# Nanobody replacements at the surface of a RelE/ParE family toxin

Target, a type II toxin-antitoxin system RelE/ParE family toxin: MIKSFADRRTSAMFQGKTPKGTPADLVARTQRKLVMIDQATQLDDLRVPPSNSLEALKGDRSSQHSIRVNDQWRICFVWQDGDAHDVEFCDYH

Starting nanobody: QVQLQESGGGLVQAGGSLRLSCATSTHRFSLFDFAWFRQAPGKEREFVAVLSYDGSRADYANSVKNRFTISRDNAKNTVYLQMNSLKPEDTAVYYCAAALYSDPATGIFLIINWGQGTQVTVSS

Structure prediction before any mutation:
């Protein structure tokens, strides 16, 4: 379950809004991925589909994981005790 | 949560037609792929048809191609399966499913919920 968001843009998309300046098809893909994160009960649930490319991040984000939305965008989050925290839609190419 | 309720099943003679409906209880209807599966007695549940969330892709099991048509009505939050030229081997319980990912070629589906099923019986 998602317990918190790192920014308003990500929270707005999860609530079903389309942030200004974000293409509608990208918003739809992101919303579907956010629902996957909210439904997950274990981190490994997010390995399906394989296109999520679930990844433990490094460097400044070493406490985080990500799944891909497309070649440019990811959703980053902290996974703790079955929940996702600080969920963020990130330009991370 | 997505709740799903199938209807429209019944008894029909071979060569006949039926239209199944799947009513959903979600304001996020446009986020989901929807699929139909079926299960005959003593057999495993099998894929029938899937329609992508944006309507750009419809896929069918080979056994039902050109006879069955999946469609969706976003205004009514309802999915349909039009079944034509029905055969006795189409006899099964038909299940509607909502999915966040669907790939019938690999058999990978991320199904978030199933309906309760509706019986279709095709007599010869």
């Amino acid at each position: 379950m998602i317990k918190s968001f790192a920014d308003r843009r990500t929270s707005a998309m999860f609530q079903g809004k389309t942030p200004k300046g974000t293409p509608a098809d990208l918003v739809a893909r992101t919303q579907r991925k956010l629902v996957m994160i909210d439904q997950a009960t274990q981190l490994d649930d997010l390995r399906v589909p394989p296109s999520n490319s679930l990844e433990a991040l490094k460097g400044d984000r070493s406490s985080q994981h990500s799944i891909r939305v497309n070649d440019q965008w990811r959703i980053c989050f902290v996974w703790q005790d079955g929940d996702a925290h600080d969920v963020e839609f990130c330009d991370y190419h | 949560q997505v709740q799903l309720q199938e209807s429209g099943g019944g008894l029909v003679q071979a060569g006949g037609s039926l239209r199944l409906s799947c009513a959903t209880s979600t304001h996020r209807f446009s986020l989901f792929d929807f699929a139909w599966f079926r299960q005959a007695p003593g057999k495993e549940r099998e894929f029938v048809a899937v329609l992508s969330y944006d309507g750009s892709r419809a896929d069918y099991a080979n056994s039902v191609k050109n006879r069955f048509t999946i469609s969706r009505d976003n205004a009514k939050n309802t999915v349909y399966l039009q079944m034509n030229s029905l055969k006795p081997e189409d006899t099964a319980v038909y299940y509607c499913a909502a999915a966040l990912y669907s790939d019938p070629a690999t058999g990978i589906f991320l199904i978030i919920n199933w309906g309760q099923g509706t019986q279709v019986t095709v007599s010869s």

The site comprises target residues Ala28, Gln31, Arg32, Val35, Met36, Gln39, Asp45 and Pro50 in helices, and Val48 and Pro49 in loops. Numbering is sequential along each chain, with no antibody scheme applied. Residues belong to the nanobody unless marked as the target's.

All structures and binding outcomes here are computed predictions, not measurements. Each mutant is built on and compared with the baseline, the best design up to that point.

## Phe32 to Glu, Leu100 to Ile and Leu110 to Phe

Phe32 in CDR1 only grazes target Arg32. In CDR3, Leu100 lies against target Arg32, Val35 and Met36 and hydrogen-bonds to that arginine through its backbone, while Leu110 touches target Met36.

The combination is predicted to be advantageous and becomes the baseline. The new residues keep the same partners, while Arg28 trades a hydrogen bond to the backbone of target Phe14 for contact with target Val35. Better hydrophobic fit or added negative charge near the target arginine could help, but no replacement can be credited individually.

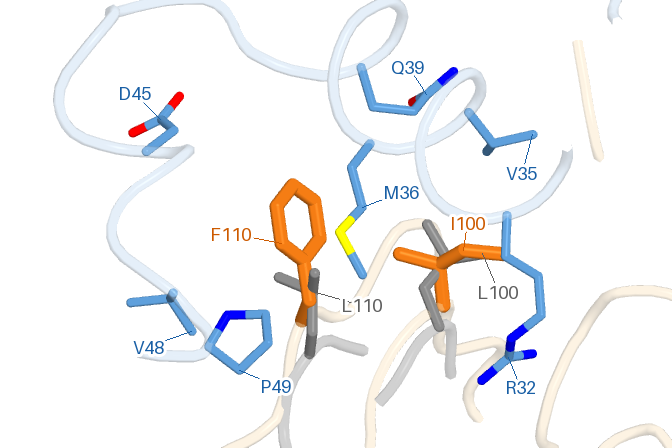
Leu100 to Ile and Leu110 to Phe near target Arg32, Val35 and Met36, with old side chains gray, new ones orange and target residues blue. Only one of the repeated predictions is pictured each time, with dashes for its possible hydrogen bonds; only those that persist from model to model count as bonds in the text.

## Tyr53 to Arg

Tyr53 in CDR2 rests against target Arg32. Arginine here is predicted to be severely damaging.

Arg53 still touches target Arg32, putting two positive charges together. Asp33 loses its salt bridge to that residue, and Leu31 loses its packing and backbone hydrogen bond there. Repulsion and removal of the ring probably both unsettle the arrangement.

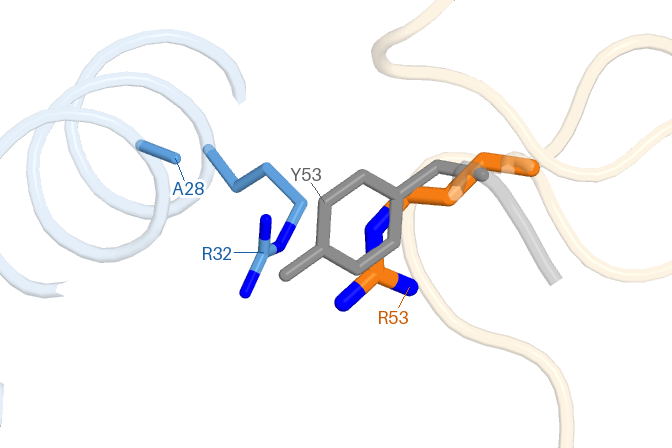
Tyr53 to Arg beside target Ala28 and Arg32.

## Asp33 to Glu

Asp33 in CDR1 forms a salt bridge with target Arg32. Although it preserves the charge, this replacement is predicted to be highly damaging.

Glu33 finds no stable partner, and the backbone hydrogen bonds from Leu31 and Ile100 to target Arg32 disappear. New contacts by Phe29 and Tyr101 do not compensate. The extra methylene likely puts the carboxylate out of position.

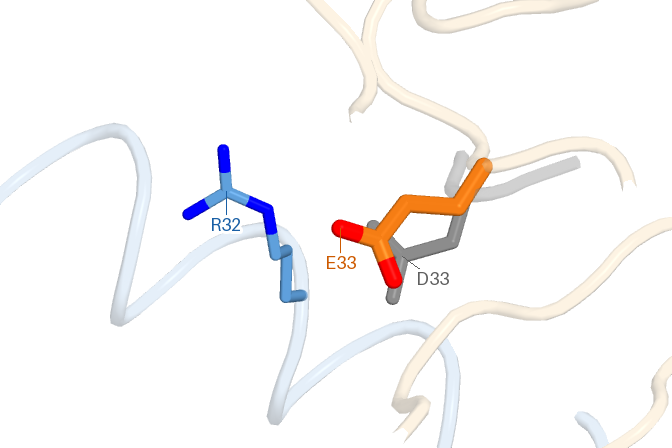
Asp33 to Glu with target Arg32.

## Tyr53 to Glu

This mutant swaps the ring lying on target Arg32 for an acid. The predicted effect is very damaging.

Glu53 does form a salt bridge with target Arg32, but the Asp33 bridge, Leu31 packing and Ile100 hydrogen bond to it are lost. Since either charge fares badly at 53, the ring probably helps hold the arginine where its other partners can reach it.

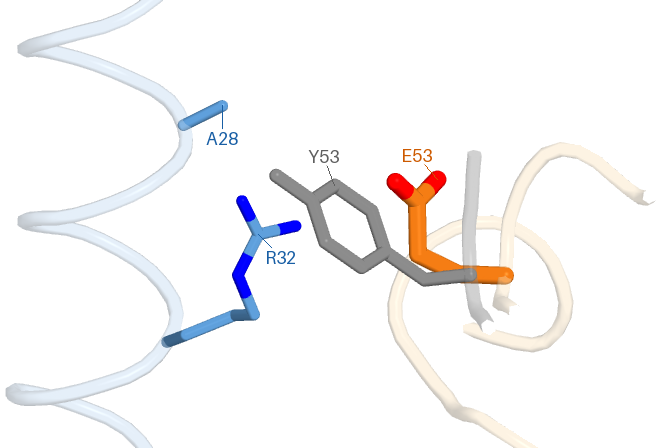
Tyr53 to Glu near target Ala28 and Arg32.

## Asp33 to Arg

Here the salt-bridge partner of target Arg32 has its charge reversed. Severe damage is predicted.

No reliable binding arrangement emerges, so new contacts cannot be assigned. A long cation presumably both removes the attraction and repels the target arginine.

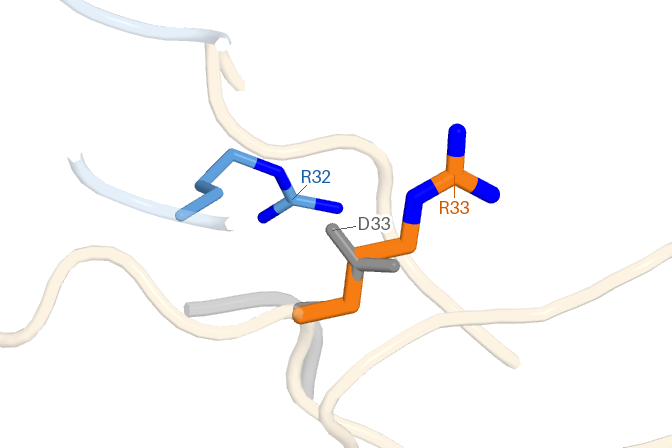
Asp33 to Arg overlaid on the baseline complex at target Arg32.

## Asp33 to Asn, Tyr53 to Lys and Ile108 to Met

Asp33 and Tyr53 both engage target Arg32, and Ile108 in CDR3 touches target Pro50. Together, the replacements are predicted to be strongly damaging.

The nanobody's placement becomes uncertain. Neutralizing the acid while adding a nearby cation is a plausible cause, and Met108 cannot be judged separately.

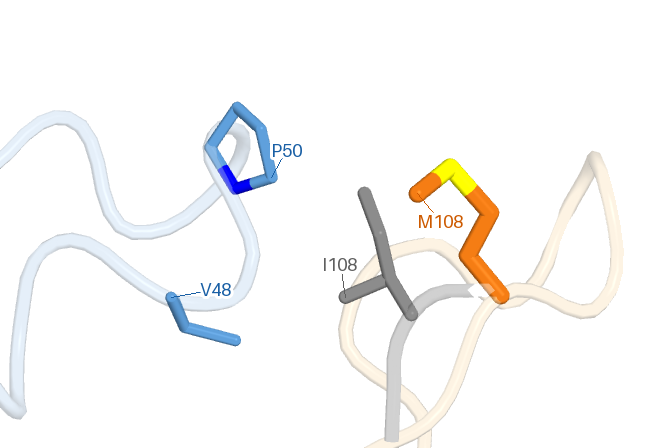
Ile108 to Met overlaid on the baseline complex near target Val48 and Pro50.

## Leu31 to Trp, Asp33 to Ser and Tyr53 to Glu

Leu31 in CDR1 contacts target Gln31 and Arg32, with a backbone hydrogen bond to the latter. Asp33 and Tyr53 engage the same arginine. This mutant is predicted to be highly damaging.

The nanobody shifts: Trp31 lies on target Arg32 and Val35, Ser33 has no lasting contact, and Glu53 only brushes the arginine. Altering three of its partners at once likely removes what fixes the orientation.

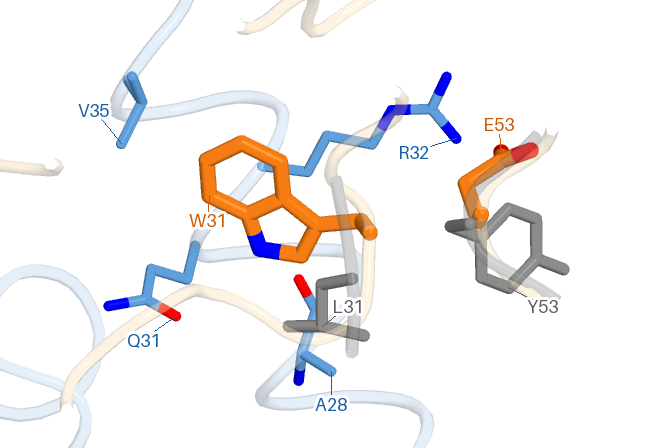
Leu31 to Trp and Tyr53 to Glu near target Ala28, Gln31, Arg32 and Val35, with the baseline overlaid on the mutant.

## Arg28 to His

Arg28 in CDR1 leans on target Val35. Histidine is predicted to be advantageous, and it joins Glu32, Ile100 and Phe110 in the baseline.

His28 touches the same valine, so the contacts do not explain the gain. A compact, mostly neutral ring may suit this hydrophobic spot better than a flexible cation.

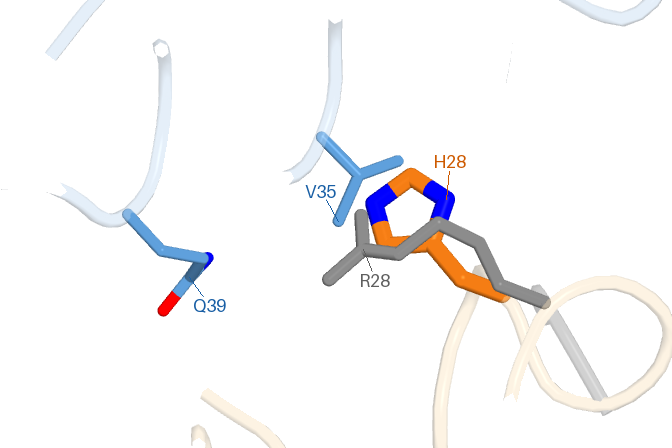
Arg28 to His near target Val35 and Gln39.

## Tyr101 to Phe

Tyr101 in CDR3 sits against target Pro49. Removing its hydroxyl is predicted to be tolerated, with essentially no change, and the baseline keeps tyrosine.

Phe101 retains the proline contact, and His28 additionally reaches target Phe14. Aromatic rings pack well on proline, so the ring is probably the useful part.

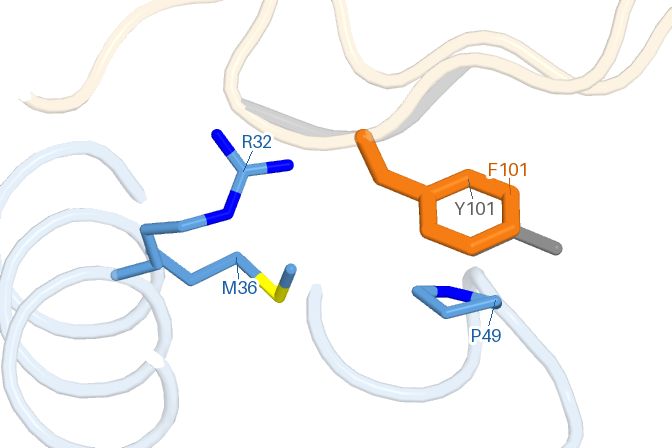
Tyr101 to Phe with target Arg32, Met36 and Pro49.

## Asp33 to Ala, Tyr101 to Gly and Phe110 to Tyr

The original residues contact target Arg32, Pro49 and Met36, respectively. The set is predicted to be severely damaging.

The nanobody repositions, with Ala33 on target Pro49 and Gly101 making no consistent contact. Tyr110 touches target Met36 and Pro49 and hydrogen-bonds to the backbone of target Val48, but Leu31 and Tyr53 leave target Arg32. The new contacts apparently cannot replace the lost bridge and ring.

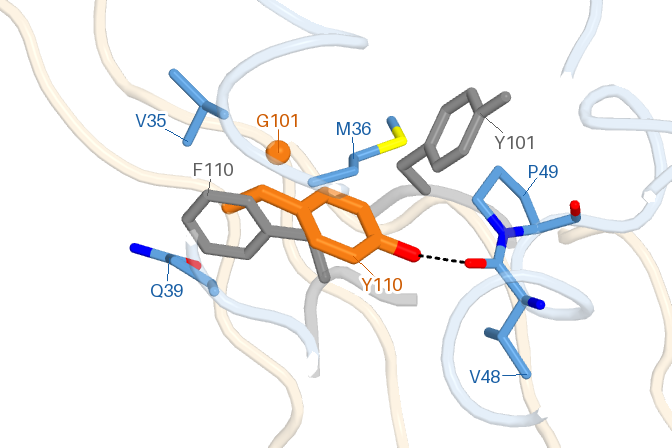
Phe110 to Tyr and Tyr101 to Gly near target Met36, Val48 and Pro49, with the baseline overlaid on the mutant.

## Asp33 to Asn, Tyr101 to Arg and Ile112 to Asp

Asp33 pairs with target Arg32, Tyr101 covers target Pro49, and Ile112 in CDR3 meets target Gln39. The prediction is again very damaging.

The model finds no convincing complex. Losing the salt bridge while charging two packing positions could explain this, though their shares are unknown.

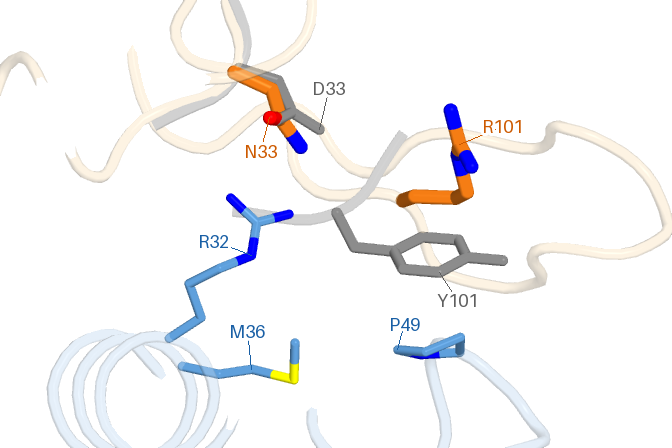
Tyr101 to Arg and Asp33 to Asn overlaid on the baseline complex near target Arg32, Met36 and Pro49.

## Tyr101 to Glu

Only the ring on target Pro49 changes here. Glutamate is predicted to be strongly damaging.

No dependable binding mode remains. Given that phenylalanine is tolerated, the likely problem is trading a broad nonpolar face for a carboxylate that prefers water.

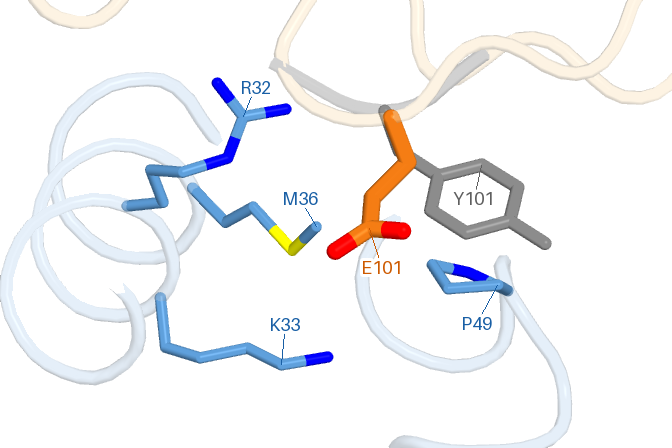
Tyr101 to Glu near target Arg32, Lys33, Met36 and Pro49.

## Leu31 to Met, Tyr101 to Glu and Ile112 to Met

Leu31 contacts target Gln31 and Arg32, Tyr101 target Pro49, and Ile112 target Gln39. This combination is predicted to be highly damaging.

Its docking is unresolved. Glu101 alone does comparable harm, so we learn only that the methionines do not rescue it.

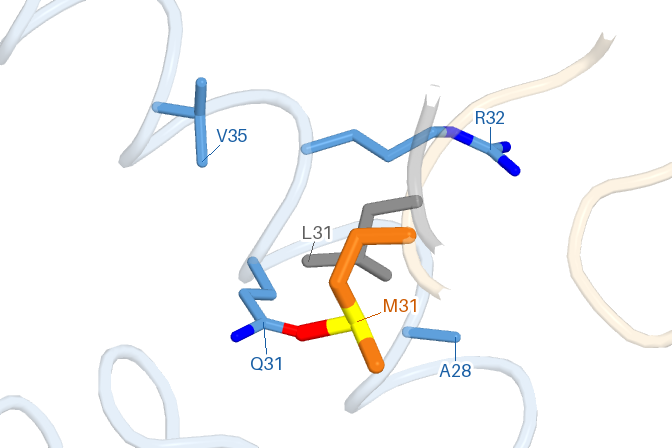
Leu31 to Met among target Ala28, Gln31, Arg32 and Val35.

## Tyr53 to Glu with His28 present

In the current baseline, Tyr53 touches target Ala28 as well as target Arg32. Glutamate is predicted to be severely damaging in this background too.

This time the nanobody has no well-defined placement, which supports the inference that ring packing matters more here than charge complementarity.

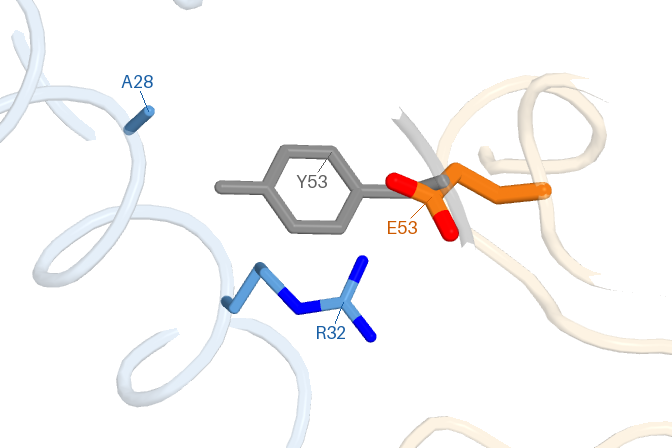
Tyr53 to Glu in the His28 background, beside target Ala28 and Arg32.

## Glu32 to Asp

Glu32 makes only glancing contact with target Arg32. Shortening it is predicted to be very damaging.

No trustworthy complex results, and so faint a contact does not explain why. Aspartate might alter the shape of CDR1 right between Leu31 and Asp33.

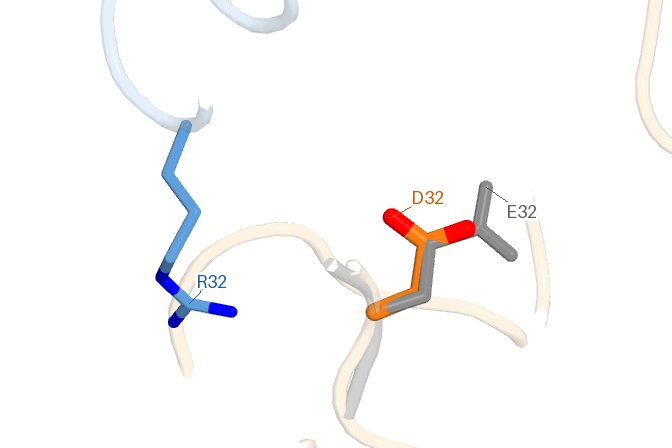
Glu32 to Asp overlaid on the baseline complex at target Arg32.

## Ile100 to Val

Ile100 spans target Arg32, Val35 and Met36, and its backbone hydrogen-bonds to the arginine. Dropping one carbon is predicted to be strongly damaging.

Val100 keeps the hydrogen bond and touches target Val35 and Met36, but no longer packs against the arginine. Leucine and isoleucine both reach it, suggesting that valine is too small.

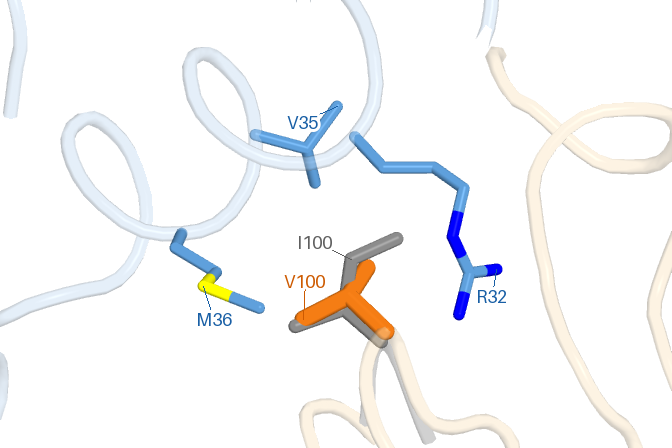
Ile100 to Val against target Arg32, Val35 and Met36.

## Phe110 to Gln

Phe110 lies on target Met36. For glutamine, the predicted effect is severely damaging.

The model cannot place this mutant with confidence. A polar amide probably covers the methionine poorly compared with leucine or phenylalanine.

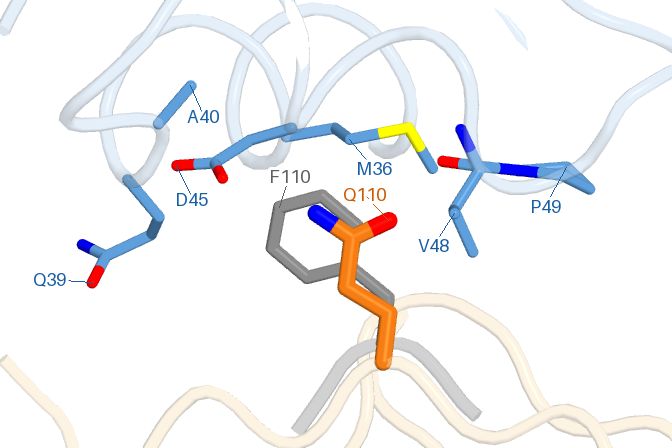
Phe110 to Gln overlaid on the baseline complex near target Met36, Gln39 and Pro49.

## The best design and what the target wants

The best design carries Arg28 to His, Phe32 to Glu, Leu100 to Ile and Leu110 to Phe. It is predicted to bind better than the starting nanobody, with a confidently modelled interface.

Final sequence: QVQLQESGGGLVQAGGSLRLSCATSTHHFSLEDFAWFRQAPGKEREFVAVLSYDGSRADYANSVKNRFTISRDNAKNTVYLQMNSLKPEDTAVYYCAAAIYSDPATGIFFIINWGQGTQVTVSS

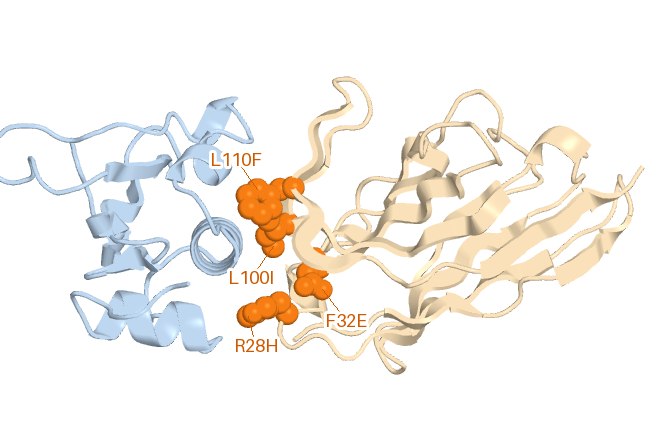
The final complex, with the target pale blue, the nanobody pale orange and side chains that differ from the start as orange spheres.

The predictions favor enclosing target Arg32 with a short acid at 33, an aromatic ring at 53, and packing plus backbone hydrogen bonds from Leu31 and Ile100. Around that center, they favor nonpolar coverage: isoleucine at 100 over target Val35 and Met36, phenylalanine at 110 on target Met36, and tyrosine or phenylalanine at 101 on target Pro49. Histidine is preferred to arginine at 28. Leu31, Ile108 and Ile112 change only in combinations, so their individual requirements remain open.

The predictions argue against lengthening or reversing the acid at 33, either charge at 53, glutamate at 101 and glutamine at 110. Even conservative shortening, to aspartate at 32 or valine at 100, is disfavored, so a side chain's size appears to matter here as much as its chemical class.